Biochemist: The target is an HTH asnC-type domain-containing protein from Thermoprotei, possibly just one domain of it: MPLKEVKNEALDELDLKIIEALKNNSRSKVSDIAKNLRKPRTTIMQRIKKLEERGVIRKYTVDINPQSLGFNYYAYIMIKVRKGVGVKLDQIQLARKIVNETRSRNDLPLVEEASIVTGAYDIILRAWVRTWEELSKFLLKYLPSIEEVESTETFMVLQKEPQNT

The starting design is a 78-residue minibinder: ELYEEFADLFEDASDMDPDELYEFFEDLFDLVLEYLEEPGSASFEREFEFNDDHVFEIEVKFDPGGNFELKFKIRRIR

The two are predicted to dock like this:
């Protein structure tokens, strides 16, 4: 399924500075942003509101240390999808299946993203893993049970840059 | 030395049941982390057949130049 283009009005320089301030600290007070940018507080408030309404700011969230939630390992899992007559799921449908099923099971890795890609593989999963038993079940039992999975290759992440993210 | 620990680990794994392979993965990953601190040159490959129609392939490679690979690959057998 192709990406849909959503046309947005161009962001001006003030909009970009506000976005940067919020990326550095989304709990910044509007008054502090306004002071630093030398603009009225009401101007900054209205710009932020418009950025939210236009969907430029999609949501506010937190970045949680996954190890605090028991996730000790991070992995990229490449999947080659079987093609040909009789294949029931394409790569988009397979990626959705995997994300949905792993989200509902706490004995499998947490798949935070599945990407449909070009190249030697068709799907790249990014997954947080609690234990080696969990990963083993995913690689040796769960994925092999799916008819459309031809092969997989797993890369365990040794270190992320920037560190401590 | 850590090289001999890798060799022993891979040899001990030759008869493992797939349900037990998670212990091998854990030990292997721990050795890899230790080896990155004291690099040498080594290459290990092993295949495990399971479910009658799948192969699990493991490849570990290091050299003193900092090249390192650890791969877990699974494919169907026709």

Where do they meet?

Structural biologist: The binder's third strand pairs with the target strand running from E150 to M156. Its second helix and sheet cover a largely hydrophobic patch that includes the target's W132, L140, P144 and L158. All the structures and outcomes here are computed, not measured.

Biochemist: Does F68N in the binder strengthen its predicted hold on the target?

Structural biologist: No, it stays roughly where it was, so the parent sequence stands. F68, in strand 3, rests against the target's L158, while asparagine only grazes it. That ring appears dispensable.

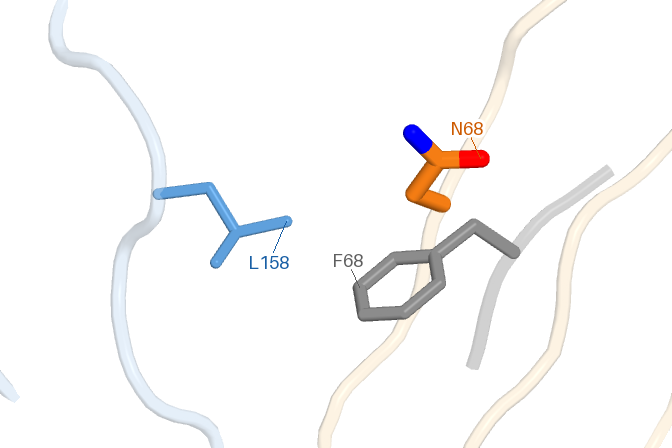
F68N beside L158, with the old side chain gray, the new one orange and target residues blue. The close-ups each come from a single predicted structure, whose polar contacts are dashed; some don't hold up in repeat predictions, and the text doesn't count them.

Biochemist: Is the R76K mutant predicted to be a stronger binder?

Structural biologist: No, it binds about as well in the model. The arginine, in strand 3, hydrogen-bonds to the backbone of the target's P144, I146 and V149. Lysine loses those bonds but keeps the main-chain pairing with E150, so they seem to add little.

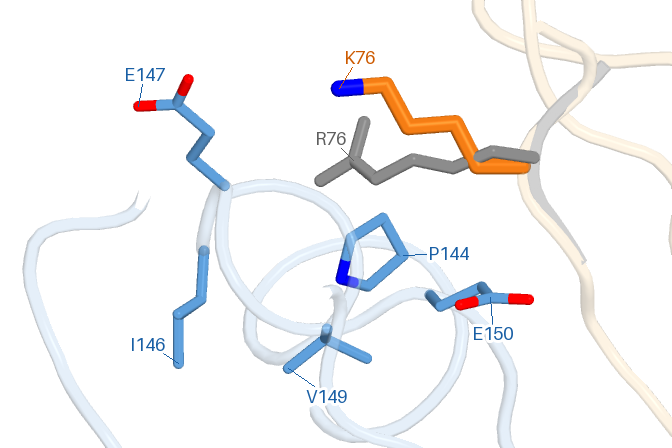
R76K with the target's P144, I146, E147, V149 and E150.

Biochemist: Y22P, H54W and K71A: keep or toss?

Structural biologist: Keep; predicted binding improves, and this becomes the parent sequence. Proline in helix 2 retains the tyrosine's contacts with the target's W132 and E133 and adds S136. In strand 2, the larger tryptophan reaches beyond the target's P144 to V149 and E150. Position 71 touches the target only lightly either way, and binder D19 loses its salt bridge to target K141. The broader coverage may help, but no change can be credited alone.

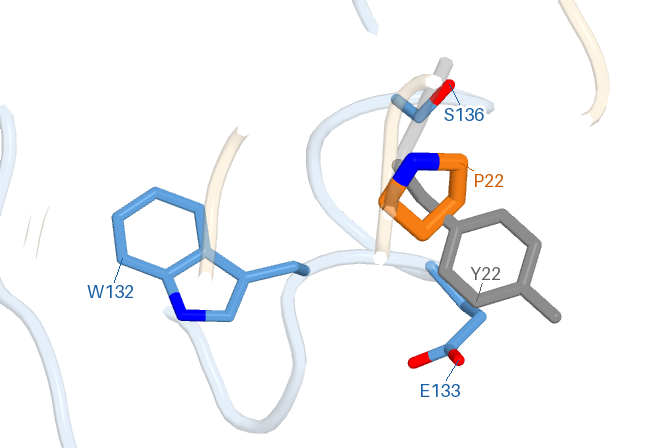
Y22P with the target's W132, E133 and S136.

Biochemist: What's the predicted effect of F25M, L33M and I74V?

Structural biologist: Positive, so all three carry forward. In helix 2, M25 stays against the target's W132 and trades S136 for L135, while M33 settles onto L158, which leucine only brushed. V74 sheds side-chain contacts with the target's P144 and T152 but keeps its backbone bond to T152. Flexible methionines may fit this hydrophobic surface better, though that isn't tested separately.

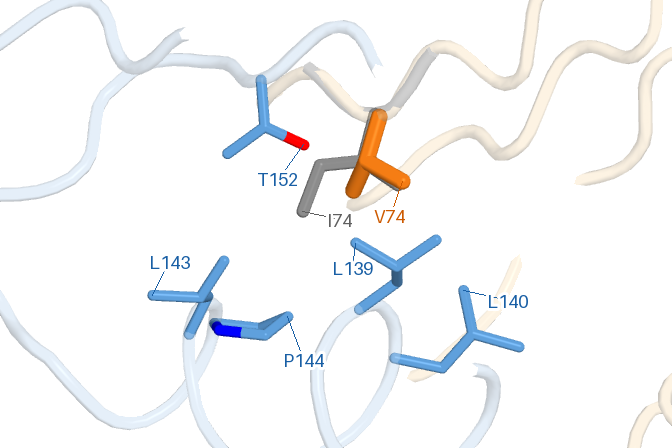
I74V with the target's L139, L140, L143, P144 and T152.

Biochemist: Characterise the effect of F68A on binding.

Structural biologist: Favourable: predicted binding improves, and alanine joins the parent sequence. By now F68 has no steady target contact, and alanine merely skims the target's L158. The contacts don't explain the gain.

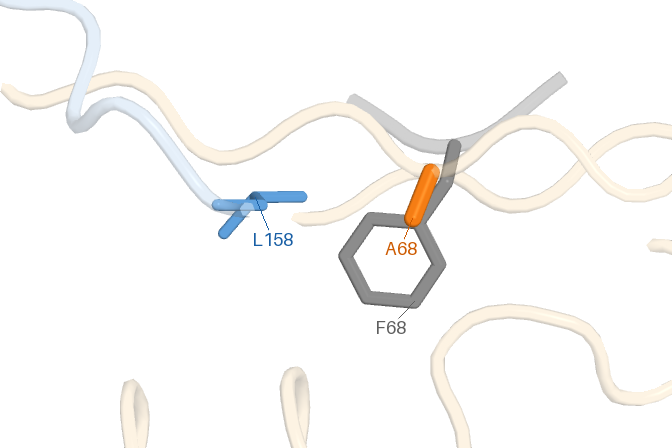
F68A beside the target's L158.

Biochemist: Do P18V, F29Y and E38N strengthen the hold?

Structural biologist: No, predicted binding is about level, and the parent sequence stays. In helix 2, tyrosine meets the same target residues as F29: Y73, W132, M156 and L158. V18 only grazes the target's L140, and loop position 38 stays clear of the interface.

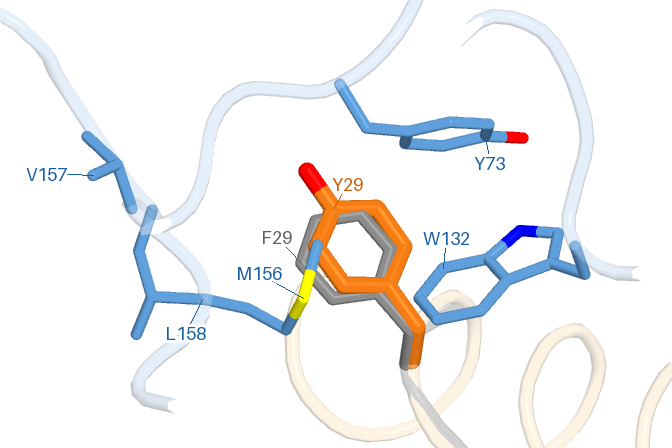
F29Y with the target's Y73, W132, M156, V157 and L158.

Biochemist: Is the mutant with V74I, R75L and R78V a stronger binder?

Structural biologist: No, it's predicted to be weaker. Isoleucine adds contact with the target's L139, position 75 still just brushes E150 and S151, and position 78 has no steady contact. Swapping two arginines for hydrophobic residues could matter, but the contacts show no clear cause.

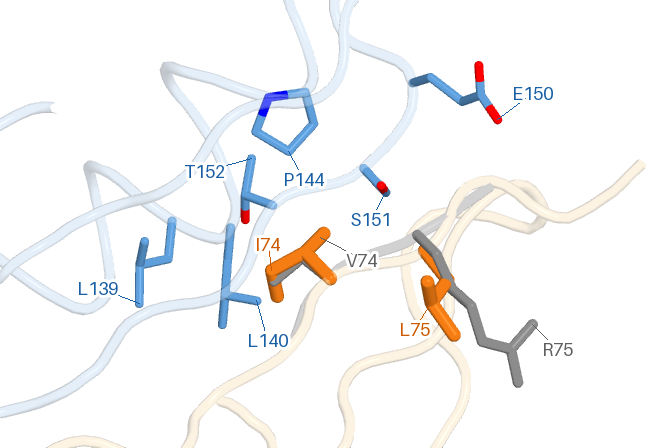
V74I and R75L with the target's L139, L140, P144 and E150 to T152.

Biochemist: F29Y, L36R and F50V: keep or toss?

Structural biologist: Either; predicted binding is essentially unaffected, so the parent sequence stays. Y29 loses the target's L158, which loop residue 36 still touches as arginine. In strand 1, valine gives up the ring's contact with target P144 and nearly leaves L140. New contacts along strand 3, including a backbone bond from binder L70 to target M156, may compensate.

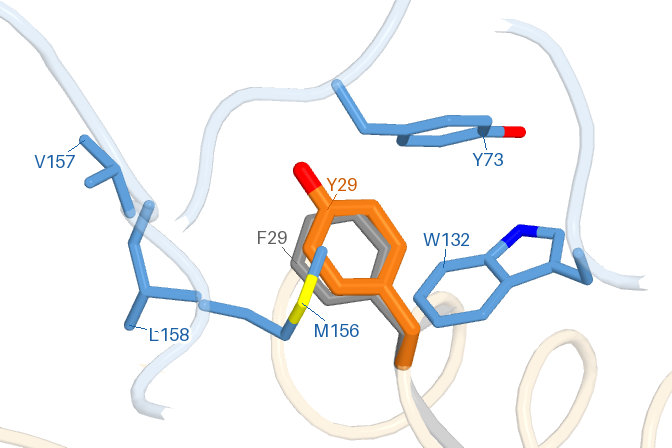
F29Y with the target's Y73, W132, M156, V157 and L158.

Biochemist: What do F29Y, E34K and E69L do to predicted binding?

Structural biologist: Neutral. Y29 keeps the phenylalanine's partners, and position 34 stays off the target. L69, in strand 3, gains hydrophobic contact with the target's F155, yet the mutant is no better overall.

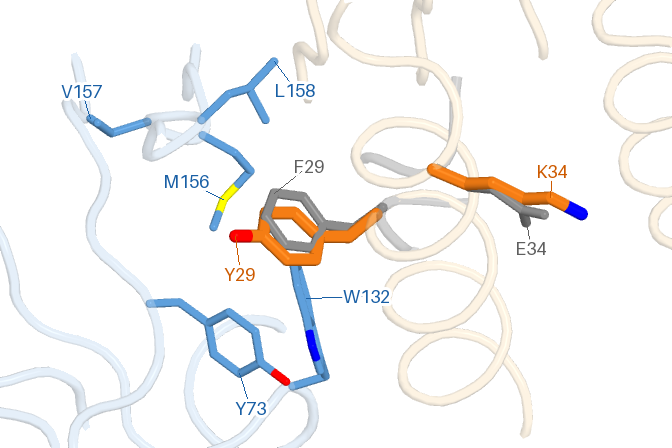
F29Y and E34K, shown with the target's Y73, W132 and M156 to L158.

Biochemist: Characterise the effect of F56H, R75Y and R78E.

Structural biologist: Unfavourable: predicted binding suffers. Histidine in strand 2 still meets the target's L140, but a polar ring may suit that leucine less well. Y75 gains contact with target S151, position 78 stays unengaged, and binder R76 loses its backbone bond to target E150. The cause could lie with any of the changes.

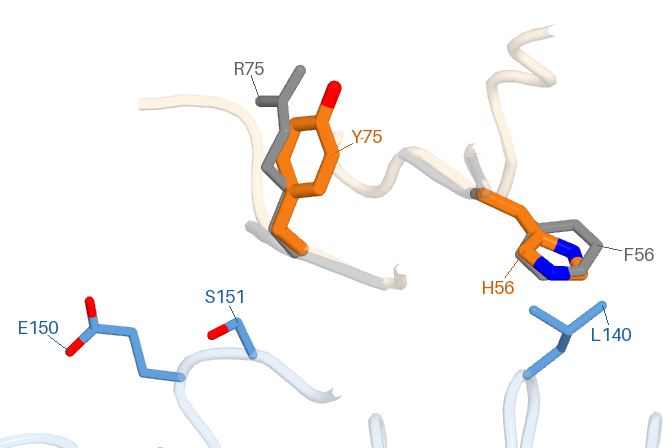
R75Y and F56H with the target's L140, E150 and S151.

Biochemist: Do P22D, L70V and F72L strengthen the hold?

Structural biologist: No, predicted binding gets far weaker. D22 loses the target's S136 and puts a negative charge beside E133. In strand 3, V70 loosens from the target's M156, while L72 picks up L139 but loses the phenylalanine's contacts with W132 and M156. Repulsion and a poorly filled hydrophobic centre are both plausible causes.

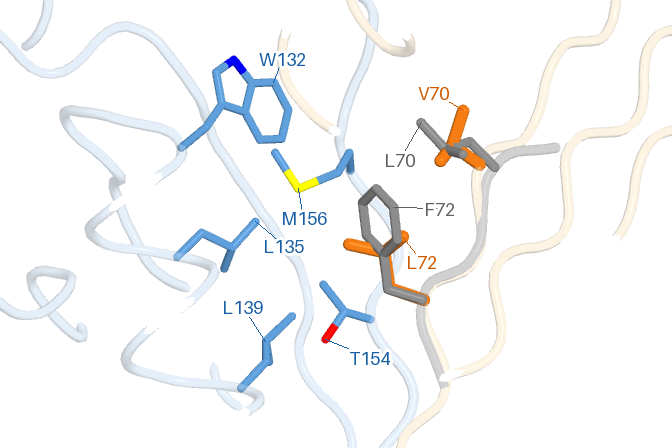
F72L and L70V with the target's W132, L135, L139, T154 and M156.

Biochemist: Is the mutant with P22N, F29M and F56L a stronger binder?

Structural biologist: No, it's much weaker in the prediction. N22 hydrogen-bonds to the target's S136 but leaves W132 and E133. M29 keeps only W132 of the ring's partners, and binder M25 and F72 also come away from that tryptophan. L56 still meets the target's L140, so I suspect the lost packing around W132.

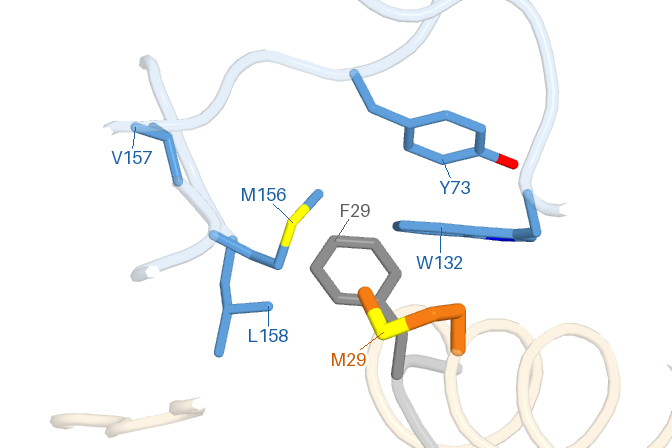
F29M with the target's Y73, W132, M156, V157 and L158.

Biochemist: F56L, A71V and R76A: keep or toss?

Structural biologist: Either; predicted binding hardly moves, and the parent sequence stays. L56 retains the target's L140, suggesting this change alone doesn't explain the previous drop. V71 adds target E153 to its contact with F155. A76 gives up the arginine's hydrogen bonds but also removes a positive charge near the target's R82, which may offset the loss.

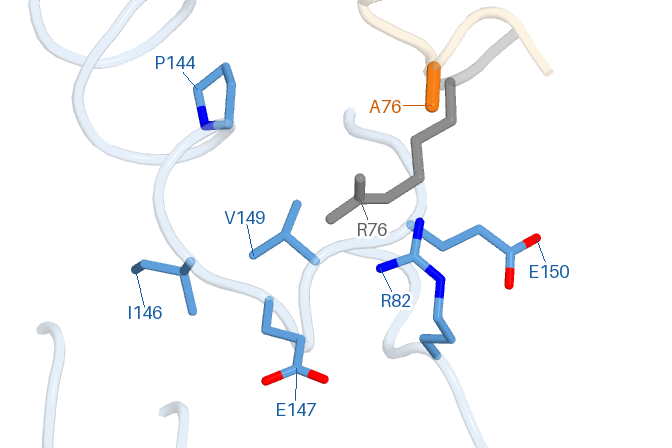
R76A with the target's R82, P144, I146, E147, V149 and E150.

Biochemist: What's the predicted effect of M25F, F29Y and W54Y?

Structural biologist: Negative. F25 trades the target's L135 back for S136, and Y29 loses M156. Y54 hydrogen-bonds to the backbone of target P144 but no longer covers V149 and E150. Since F29Y is tolerated in other mutants, the changes at 25 and 54, or the combination, look more likely to be responsible.

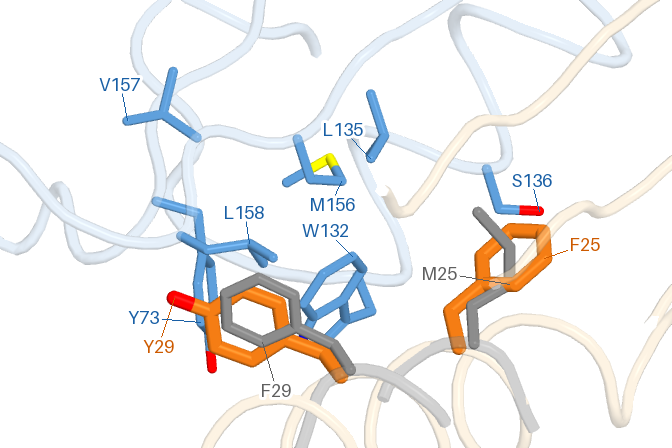
F29Y and M25F with target residues including Y73, W132, L135, S136 and M156.

Biochemist: Characterise the effect of L21V.

Structural biologist: Neutral: predicted binding is practically unaltered. Valine in helix 2 still reaches the target's L140, so a smaller hydrophobic side chain seems to suffice.

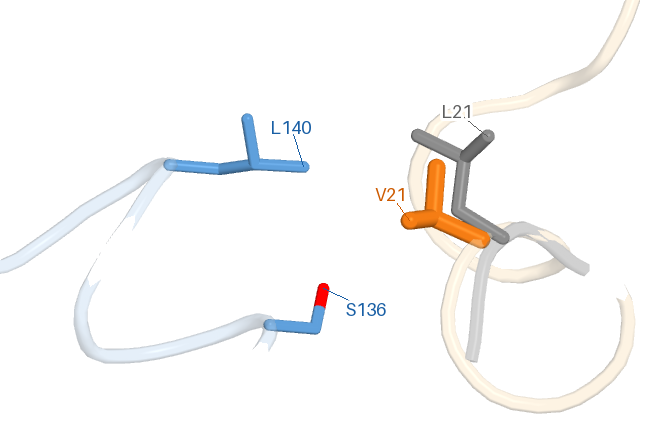
L21V with the target's S136 and L140.

Biochemist: Do F56W, F72V and R76I strengthen the hold?

Structural biologist: No, predicted binding falls sharply. V72 keeps its backbone bond to the target's T154 but loses the ring's packing against W132, T154 and M156. I76 touches target E150 without the arginine's hydrogen bonds, and W56 stays on L140. Position 76 tolerates lysine and alanine, so losing F72 is my leading suspect, though it never changes alone.

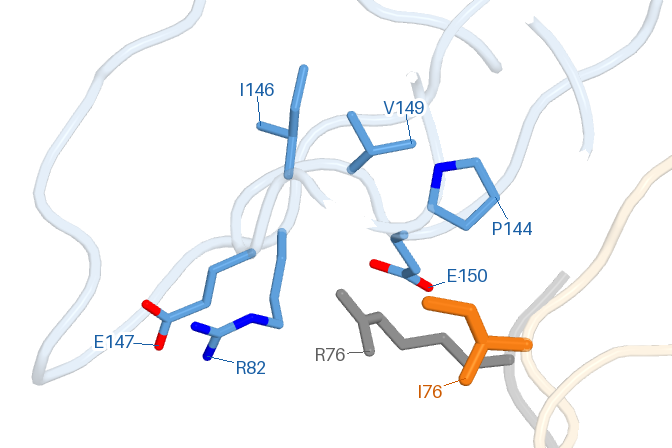
R76I with the target's R82, P144, I146, E147, V149 and E150.

Biochemist: Is the mutant with E26H, K73R and R75Y a stronger binder?

Structural biologist: No, it's predicted to bind about as well. H26, in helix 2, stays against the target's W132 and adds a hydrogen bond to target Y73. Binder R73 forms a salt bridge with target E153, and Y75 remains marginal. Meanwhile binder W54 slips off the target's V149 and E150, perhaps cancelling any benefit.

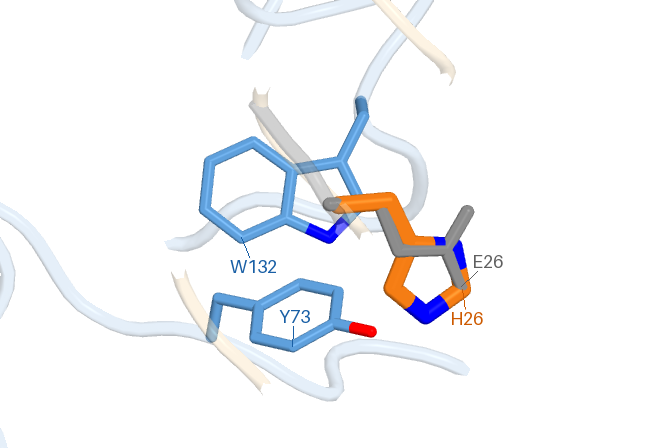
E26H with the target's Y73 and W132.

Biochemist: Which design comes out best overall?

Structural biologist: The one carrying Y22P, F25M, L33M, H54W, F68A, K71A and I74V. Its modelled interface is confident, and it is predicted to bind far better than the start: ELYEEFADLFEDASDMDPDELPEFMEDLFDLVMEYLEEPGSASFEREFEFNDDWVFEIEVKFDPGGNAELAFKVRRIR

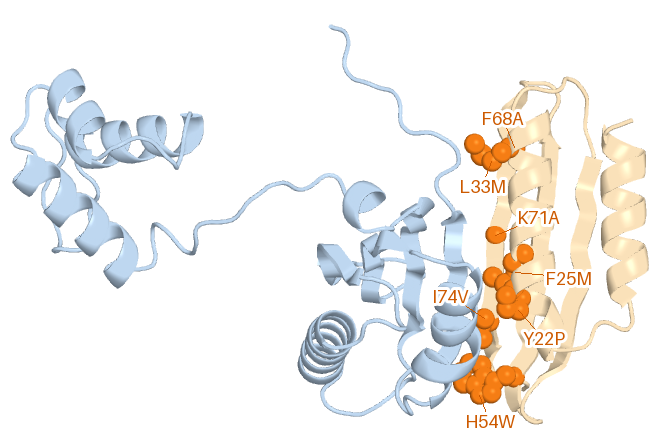
The final complex, with the target pale blue, the binder pale orange and side chains that differ from the start as orange spheres.

Biochemist: So what does this target want from a binder?

Structural biologist: The predictions favour a strand paired with the target's E150, T152 and T154, alongside a hydrophobic face built around its W132 and M156. On the binder, that means phenylalanine at 72, an aromatic ring at 29, proline at 22 and methionines at 25 and 33. They also favour tryptophan at 54 over the target's P144 and V149, hydrophobic residues at 21 and 56 against L140, and small ones at 68 and 74.

Most of this is inferred from grouped changes, but the predictions argue against shrinking F72, removing the ring at 29 or placing an acid beside the target's E133. Both mutants that replace binder R75 and R78 together also fare worse, for unclear reasons. Extra polar bonds around the edge bring no evident predicted gain, so preserve the central packing first.